Interviewer: The target is a Holliday junction resolvase, an enzyme that cuts four-way DNA junctions. Its sequence, possibly just one domain, is: MAMRGYYGEKRRINEMRKAGWIGFRLTGTVGDLSYGADVVFLRRNPFNGEIEVRIEQIKFTSKDVYYFDKRARSEWKRLRKLSEKLKIPCYFVVYFKNKGKVVLKVNGEPPKSVRL

The starting binder is an antibody Fv: VH: QVQLQQPGAELVKPGASVKLSCKASGYTFTNSAIHWVKQRPGRGLEWIGRILTKDDETKYNEKFKSKATLTVDKPSSTAYMQLSSLTSEDSAVYYCARYQGVNGVDYTYWGQGTTLTVSS VL: QAVVTQESALTTSPGETVTLTCRSSTGADPDANGVNWVQEKPDHLFTGLIGGSLNRMPGVPARFSGSLIGDKAALTITGAQTEDEAIYFCALFANDQPVFGGGTKLTVL

The two are predicted to dock like this:
């Protein structure tokens, strides 16, 4: 149970590795607590040869809909500020157990909810 | 403003070679990649290959490895694609496109294409 | 060989919301690999719309947005306009190279 976030982050890192991304977990760091960031991904982009960076907050739900509660909205706002400050794209990735995922770019306000 | 200028048309004979040009302006040429794409009516778009303008690294679609050669001339900010041993199957519109990473996002800017006609 | 699948044609009306989709036959993740959306208008005029699956290019109208749902990338036009009538291609990195979909002809009546 305590490893639920760890399992999700590890799954995401493995998934992203298939496309050449290297993920660094931020969970539990001071920077994570300040910025709402779970993983930093790096790769050499195969289309343009540039070093590419993206930062993700990763969520898992067993439900058919993911609602942005107070905690999630706070994480979104902090990650948005980081993205604006560093000019690095930041995302929320929501996995729906045994179904798939939704990837949202962090800008503006979060939606109230998302579903597949 | 990013612009990729290509000649509008080329007429060549079967068996010849042609060198298609793509002159870039409005950005720092060496900070991106130039991709080449073939379009034939009813056959969609086919990726030919790309060249990184910083270090001349190339990557080709296997289908085009023996057909196309990609180069750049950095002083003139011009990319080239040479097509060899031309046949009627090479008659198509050929586009160059700039792929630029900006804050981890790929943006694409397209030339208007060169119509290549291979005809005796 | 990966095939990138798009709807062949869609019809909408001015003011309506329309969504175009893009998917790899081999299940290559459009999120991790990135998807570019481009618009082709008459006289072979290609305009980049979306990069990295989700990111609108500078100067592209706000009615265009990219999304990633399940194994698909999507391009949504919220409040379609008559000038949006065009062919829309996606390109997805698969088999170690960019692969273009067949294109969606969008008609706005």
């Amino acid at each position: 149970m305590a490893m639920r976030g760890y399992y999700g982050e590890k799954r995401r890192i493995n998934e992203m590795r298939k496309a050449g991304w290297i993920g660094f977990r931020l969970t539990g760091t001071v920077g994570d607590l300040s910025y709402g960031a779970d993983v930093v991904f790096l790769r050499r982009n195969p289309f343009n040869g540039e070093i590419e960076v993206r930062i993700e907050q990763i969520k898992f739900t067993s439900k058919d809909v993911y609602y942005f509660d107070k905690r999630a909205r706070s994480e979104w706002k902090r990650l948005r500020k980081l993205s604006e400050k560093l000019k690095i794209p930041c995302y929320f990735v929501v996995y729906f157990k045994n179904k798939g995922k939704v990837v949202l770019k962090v800008n503006g306000e979060p939606p109230k909810s998302v579903r597949l | 403003q990013v612009q990729l200028q290509q000649p509008g048309a080329e007429l060549v004979k079967p068996g010849a070679s042609v060198k298609l040009s793509c002159k870039a302006s409005g950005y720092t040429f060496t900070n991106s990649a130039i991709h080449w794409v073939k379009q034939r009516p009813g056959r969609g778009l086919e990726w030919i290959g790309r060249i990184l303008t910083k270090d001349d690294e190339t990557k080709y679609n296997e289908k085009f490895k023996s057909k196309a050669t990609l180069t750049v001339d950095k002083p003139s900010s011009t990319a080239y694609m040479q097509l060899s041993s031309l046949t009627s199957e090479d008659s198509a519109v050929y586009y160059c496109a700039r792929y630029q990473g900006v804050n981890g996002v790929d943006y694409t800017y397209w030339g208007q294409g060169t119509t290549l006609t291979v005809s005796s | 060989q990966a095939v990138v699948t798009q709807e062949s044609a869609l019809t909408t009306s001015p003011g309506e919301t329309v969504t175009l989709t893009c998917r790899s036959s081999t299940g290559a993740d459009p999120d991790a690999n990135g998807v570019n959306w481009v618009q082709e208008k008459p006289d072979h005029l290609f305009t980049g719309l979306i990069g990295g699956s989700l990111n609108r290019m500078p100067g592209v109208p706000a009615r265009f947005s990219g999304s990633l749902i399940g194994d698909k990338a999507a391009l949504t036009i919220t409040g379609a306009q008559t000038e949006d009538e065009a062919i829309y291609f996606c390109a997805l990195f698969a088999n170690d190279q960019p692969v273009f979909g067949g294109g969606t002809k969008l008609t706005v009546l």

Where is the site?

Designer: It spans a helix, several strands and loops, including the one carrying Phe47 and Asn48. Every structure and binding effect here comes from computation rather than experiment. H: and L: mark the binder's heavy and light chains, numbered sequentially; unprefixed residues are the target's. Each variant is built on the reference, the best design so far, and compared with it.

Interviewer: True or false: H:leucine 52 to phenylalanine with H:glycine 101 to leucine weakens predicted binding.

Designer: False, it strengthens it, giving a new reference. H:Phe52 keeps leucine's contacts with Asn48 and Gly49 and adds Arg44. In CDR-H3, glycine only grazed Asn48, whereas H:Leu101 lies against Glu50 and Glu52. Both plausibly bury more surface, though neither can claim the credit alone.

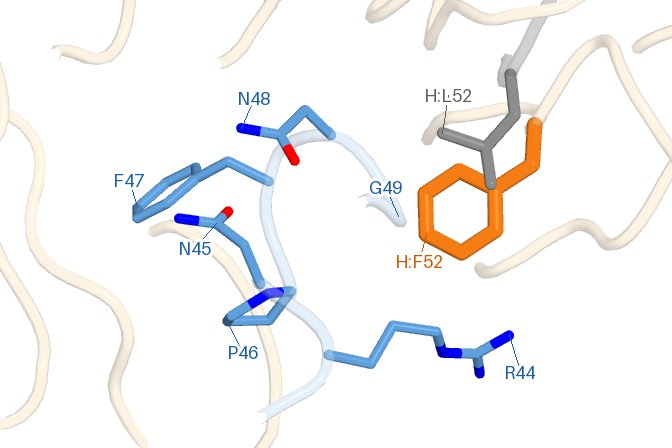
H:leucine 52 to phenylalanine beside Arg44, Asn48 and Gly49, with the old side chain gray, the new orange and target residues blue. Here and below, any dashes link polar atoms that lie close in one sampled model; the text counts only contacts that most of the models share.

Interviewer: Your verdict on H:leucine 101 to glycine with H:glycine 104 to arginine: help, hindrance or neither?

Designer: Neither, in the prediction, so the reference stays. Glycine gives up the close fit against Glu50 and Glu52, while H:Arg104 hydrogen-bonds to the Lys87 backbone and presses on Pro89, previously just brushed. Loss and gain may cancel.

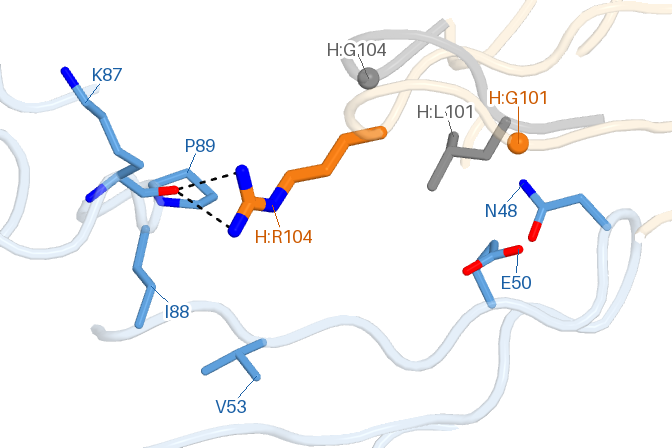
H:leucine 101 to glycine and H:glycine 104 to arginine near Glu50, Lys87 and Pro89, with the old binder overlaid on the new pose.

Interviewer: Would L:leucine 54 to tyrosine count as affinity-maturing?

Designer: No, it erodes predicted affinity and is dropped. Either CDR-L2 side chain rests on Tyr91, so the ring gains no partner. Meanwhile L:Asp31 loses its packing against Lys101 and approaches the like-charged Glu56, which may explain the cost.

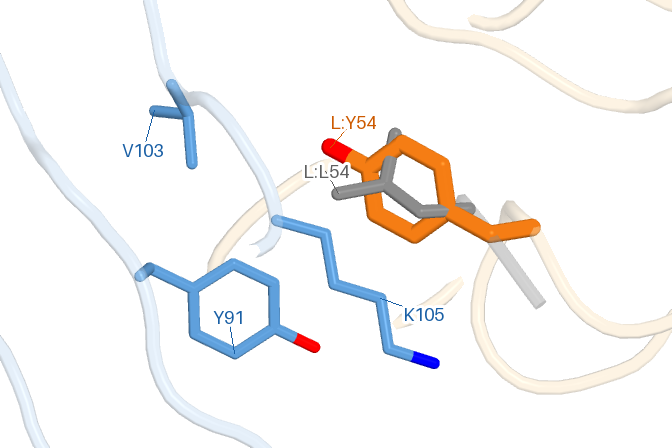
L:leucine 54 to tyrosine near Tyr91, Val103 and Lys105.

Interviewer: Briefly, what is the expected effect of H:leucine 101 to phenylalanine with L:phenylalanine 93 to aspartate?

Designer: Diminished binding, so neither is kept. H:Phe101 retains Glu50 and Glu52 and adds Asn48, but L:Asp93 in CDR-L3 loses Pro46, touching only Phe47. A carboxylate probably suits that hydrophobic pair poorly, though the substitutions aren't separated.

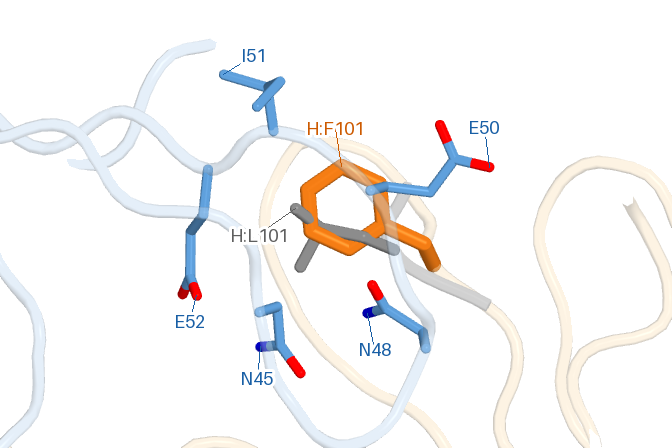
H:leucine 101 to phenylalanine near Asn48, Glu50 and Glu52.

Interviewer: Would you expect H:leucine 101 to threonine with L:phenylalanine 93 to tyrosine to loosen the hold?

Designer: Yes, the modelled hold loosens greatly, and both are discarded. H:Thr101 trades the glutamate contacts for a hydrogen bond to Asn48, while H:Asp106 loses its own bond to that residue. L:Tyr93 still covers Pro46 and Phe47, so the visible damage is in CDR-H3, although the added hydroxyl could contribute.

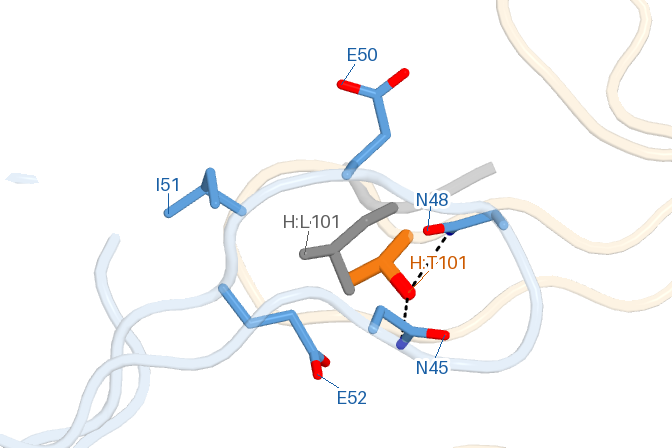
H:leucine 101 to threonine near Asn48, Glu50 and Glu52.

Interviewer: True or false: L:aspartate 29 to serine makes a weaker binder.

Designer: True, it is predicted to be weaker and isn't retained. Serine removes a likely repulsion with Glu15, but also the salt bridge to Lys101. Its CDR-L1 neighbour L:Asp31 picks up Lys101 and loses its bridge to Arg54. One acid apparently serves this basic patch less well than two.

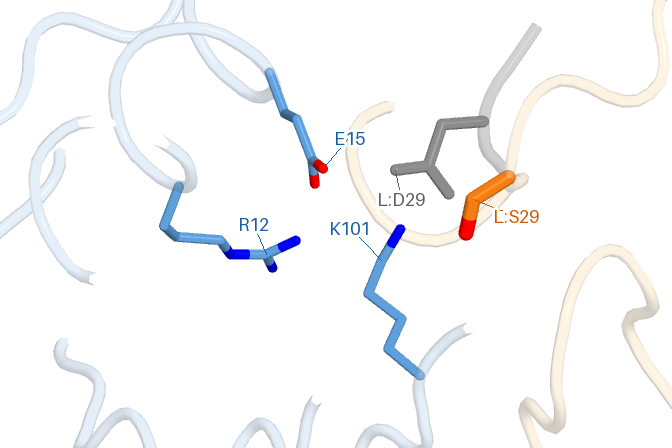
L:aspartate 29 to serine near Arg12, Glu15 and Lys101.

Interviewer: Is L:aspartate 31 to glutamate a help, a hindrance or neither?

Designer: A large predicted hindrance, so aspartate stays. Glutamate still bridges to Arg12 and Arg54, but no longer lies against Lys101 and comes near Glu56. With the charge unchanged, the extra length seems to be the problem.

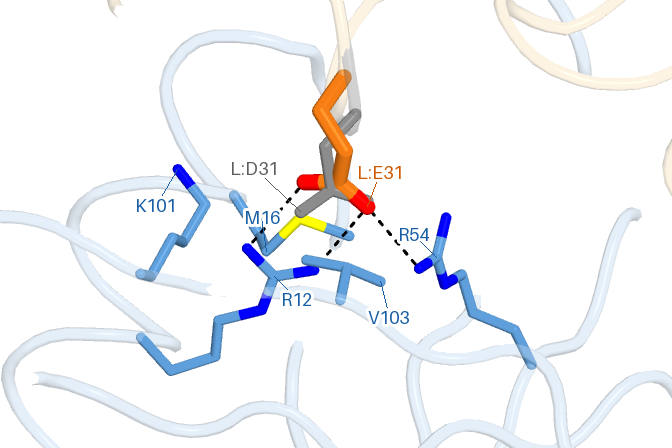
L:aspartate 31 to glutamate among Arg12, Arg54, Lys101 and Val103.

Interviewer: Would H:asparagine 31 to leucine with L:proline 98 to leucine mature affinity?

Designer: No, computed affinity stays about flat, and the reference stands. H:Leu31 only skims Glu50, as asparagine did, and L:Leu98 takes over proline's contact with Phe47. The added hydrophobic bulk finds no new partner.

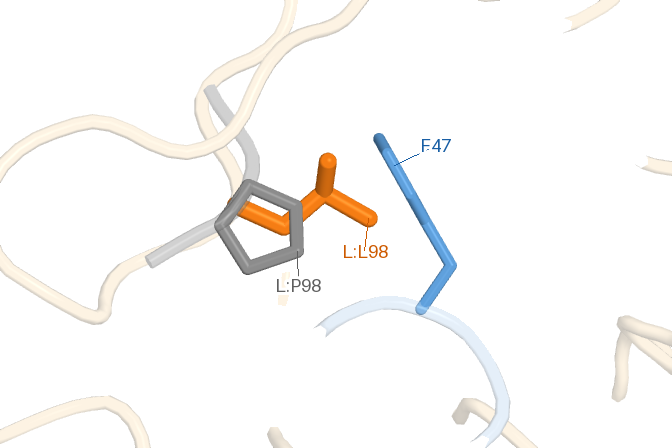
L:proline 98 to leucine beside Phe47.

Interviewer: What effect is expected from H:serine 32 to tyrosine with L:aspartate 31 to serine?

Designer: Binding is expected to diminish, so both are set aside. H:Tyr32 swaps a glancing contact with Asn48 for one with Glu50. L:Ser31 replaces the salt bridges with hydrogen bonds to Arg12 and, through backbone, Arg54. The missing charge is the likelier cause, even though L:Asp29 now pairs with Arg12.

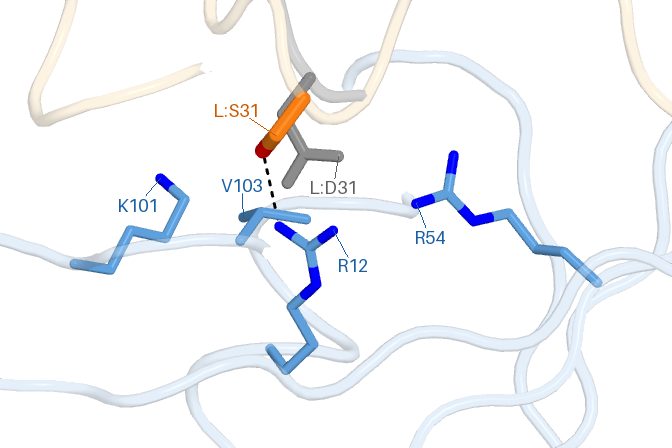
L:aspartate 31 to serine among Arg12, Arg54, Lys101 and Val103.

Interviewer: Would L:alanine 32 to phenylalanine with L:asparagine 36 to tryptophan loosen the hold?

Designer: Yes, sharply in the model, and neither is kept. L:Phe32 extends from Met16 to Glu15 and Ala19, and L:Trp36 leans on Phe47, which asparagine hardly reached. But H:Asp106 loses its hydrogen bonds to Asn45 and Asn48. The added bulk may disturb the fit around that target loop.

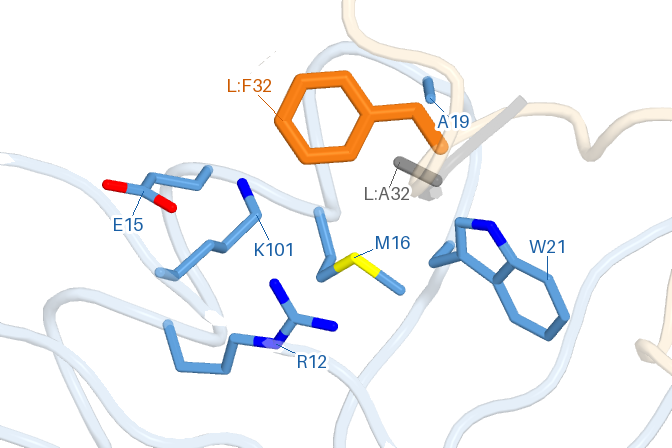
L:alanine 32 to phenylalanine near Glu15, Met16, Ala19 and Trp21.

Interviewer: True or false: H:phenylalanine 52 to asparagine with L:proline 98 to phenylalanine weakens binding.

Designer: True, as predicted, so the reference is unchanged. H:Asn52 exchanges broad contact with Arg44, Asn48 and Gly49 for a hydrogen bond to the Asn48 backbone, and H:Glu57 loses its salt bridge to Arg44. L:Phe98 touches Phe47 just as proline did, which points tentatively to the CDR-H2 substitution.

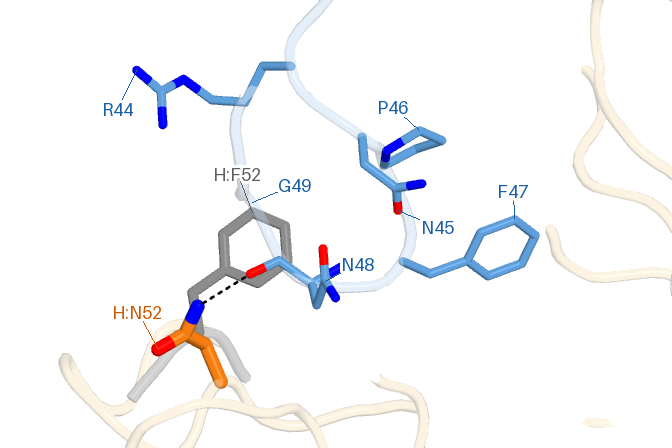
H:phenylalanine 52 to asparagine beside Arg44, Asn48 and Gly49.

Interviewer: And your verdict on H:tyrosine 99 to arginine?

Designer: A predicted help, and it becomes the reference. H:Arg99 keeps Phe47 but loses Asn48 and forms no salt bridge with the target, so its own contacts don't explain the gain. The benefit may be indirect: H:Val105 now meets Pro89, and L:Asn33 hydrogen-bonds to Arg43.

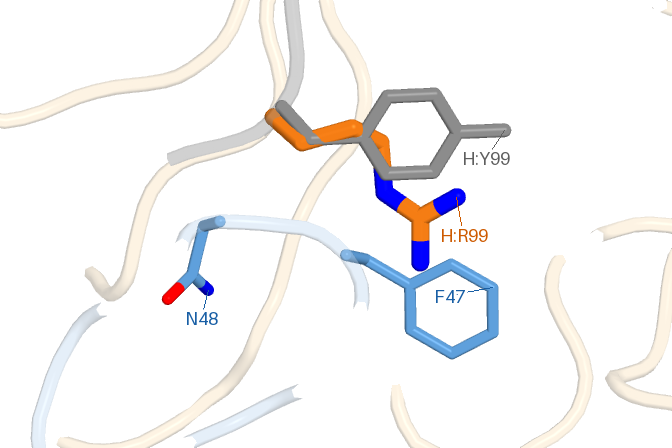
H:tyrosine 99 to arginine beside Phe47 and Asn48.

Interviewer: Would L:asparagine 33 to tyrosine with L:leucine 54 to tyrosine be affinity-maturing?

Designer: Yes, predicted affinity rises, and both enter the reference. Asparagine bonded only to Arg43; L:Tyr33 holds Arg43 through backbone, lies on Ala19 and hydrogen-bonds to the Lys18 backbone. L:Tyr54 keeps Tyr91 and Val103 but loses Lys105. Since it hurt alone, L:Tyr33 is the likelier contributor, though the background has changed too.

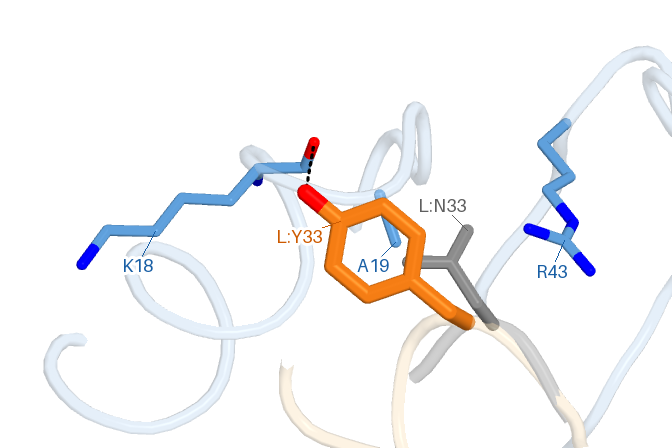
L:asparagine 33 to tyrosine near Lys18, Ala19 and Arg43.

Interviewer: In short, what should L:alanine 32 to leucine do?

Designer: It is expected to diminish binding, so alanine stays. Leucine keeps Met16 and the backbone bond to Trp21, adding Glu15 and Arg43. However, L:Asp31 loses its backbone bond to Arg54, and L:Phe93 loses Pro46. As with phenylalanine here, extra bulk may displace other contacts.

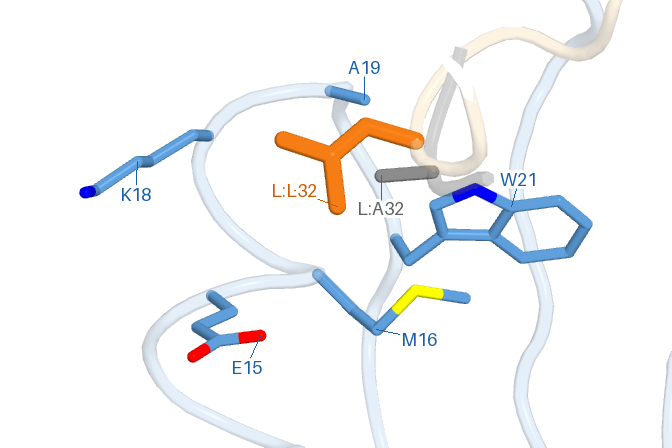
L:alanine 32 to leucine near Glu15, Met16 and Trp21.

Interviewer: Would you expect H:leucine 101 to proline with L:phenylalanine 93 to leucine to loosen the hold?

Designer: Yes, the computed hold is far looser, and both are dropped. H:Pro101 keeps Glu50 but loses Glu52, while L:Leu93 still touches Pro46 and Phe47. That hardly explains so large a fall; proline may strain CDR-H3, or leucine may cover less than the ring did.

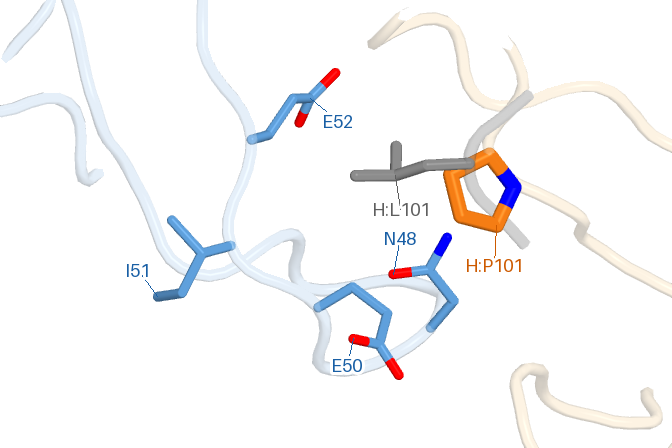
H:leucine 101 to proline near Asn48, Glu50 and Glu52.

Interviewer: Which design is best overall?

Designer: The one carrying H:Phe52, H:Arg99, H:Leu101, L:Tyr33 and L:Tyr54. It is predicted to bind far better than the start, with a confidently modelled interface. Its sequence is: VH: QVQLQQPGAELVKPGASVKLSCKASGYTFTNSAIHWVKQRPGRGLEWIGRIFTKDDETKYNEKFKSKATLTVDKPSSTAYMQLSSLTSEDSAVYYCARRQLVNGVDYTYWGQGTTLTVSS VL: QAVVTQESALTTSPGETVTLTCRSSTGADPDAYGVNWVQEKPDHLFTGLIGGSYNRMPGVPARFSGSLIGDKAALTITGAQTEDEAIYFCALFANDQPVFGGGTKLTVL

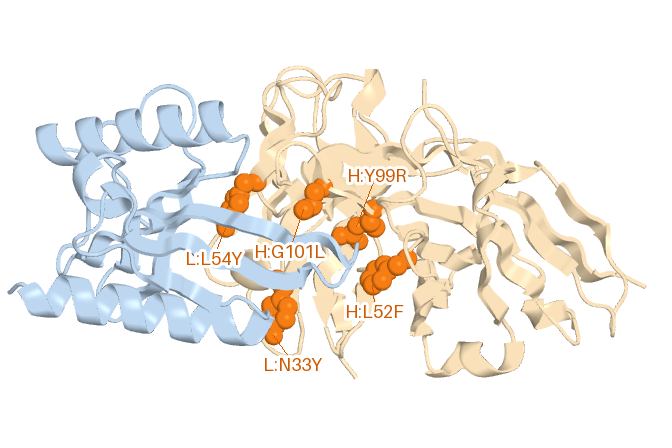
The final complex, target pale blue and binder pale orange, with side chains that differ from the start as orange spheres.

Interviewer: What does this target want from a binder?

Designer: The predictions favor enclosing the Phe47 loop: H:His35, H:Arg99, L:Phe93 and L:Pro98 around Phe47, a broad ring such as H:Phe52 against Asn48 and Gly49, and H:Asp106 hydrogen-bonding to Asn45 and Asn48. They favor H:Leu101 along Glu50 and Glu52, though that position and L:Phe93 only ever change alongside another.

The basic patch of Arg12, Arg54 and Lys101 is best served by the short acids L:Asp29 and L:Asp31. Against the helix, the models prefer small L:Ala32 beside aromatic L:Tyr33, while L:Tyr54 on Tyr91 has no demonstrated benefit of its own.

They argue against removing either acid, lengthening L:Asp31, enlarging L:Ala32, or trading the packing of H:Phe52 or H:Leu101 for a small polar side chain. Added contacts seem worthwhile only when the surrounding fit survives.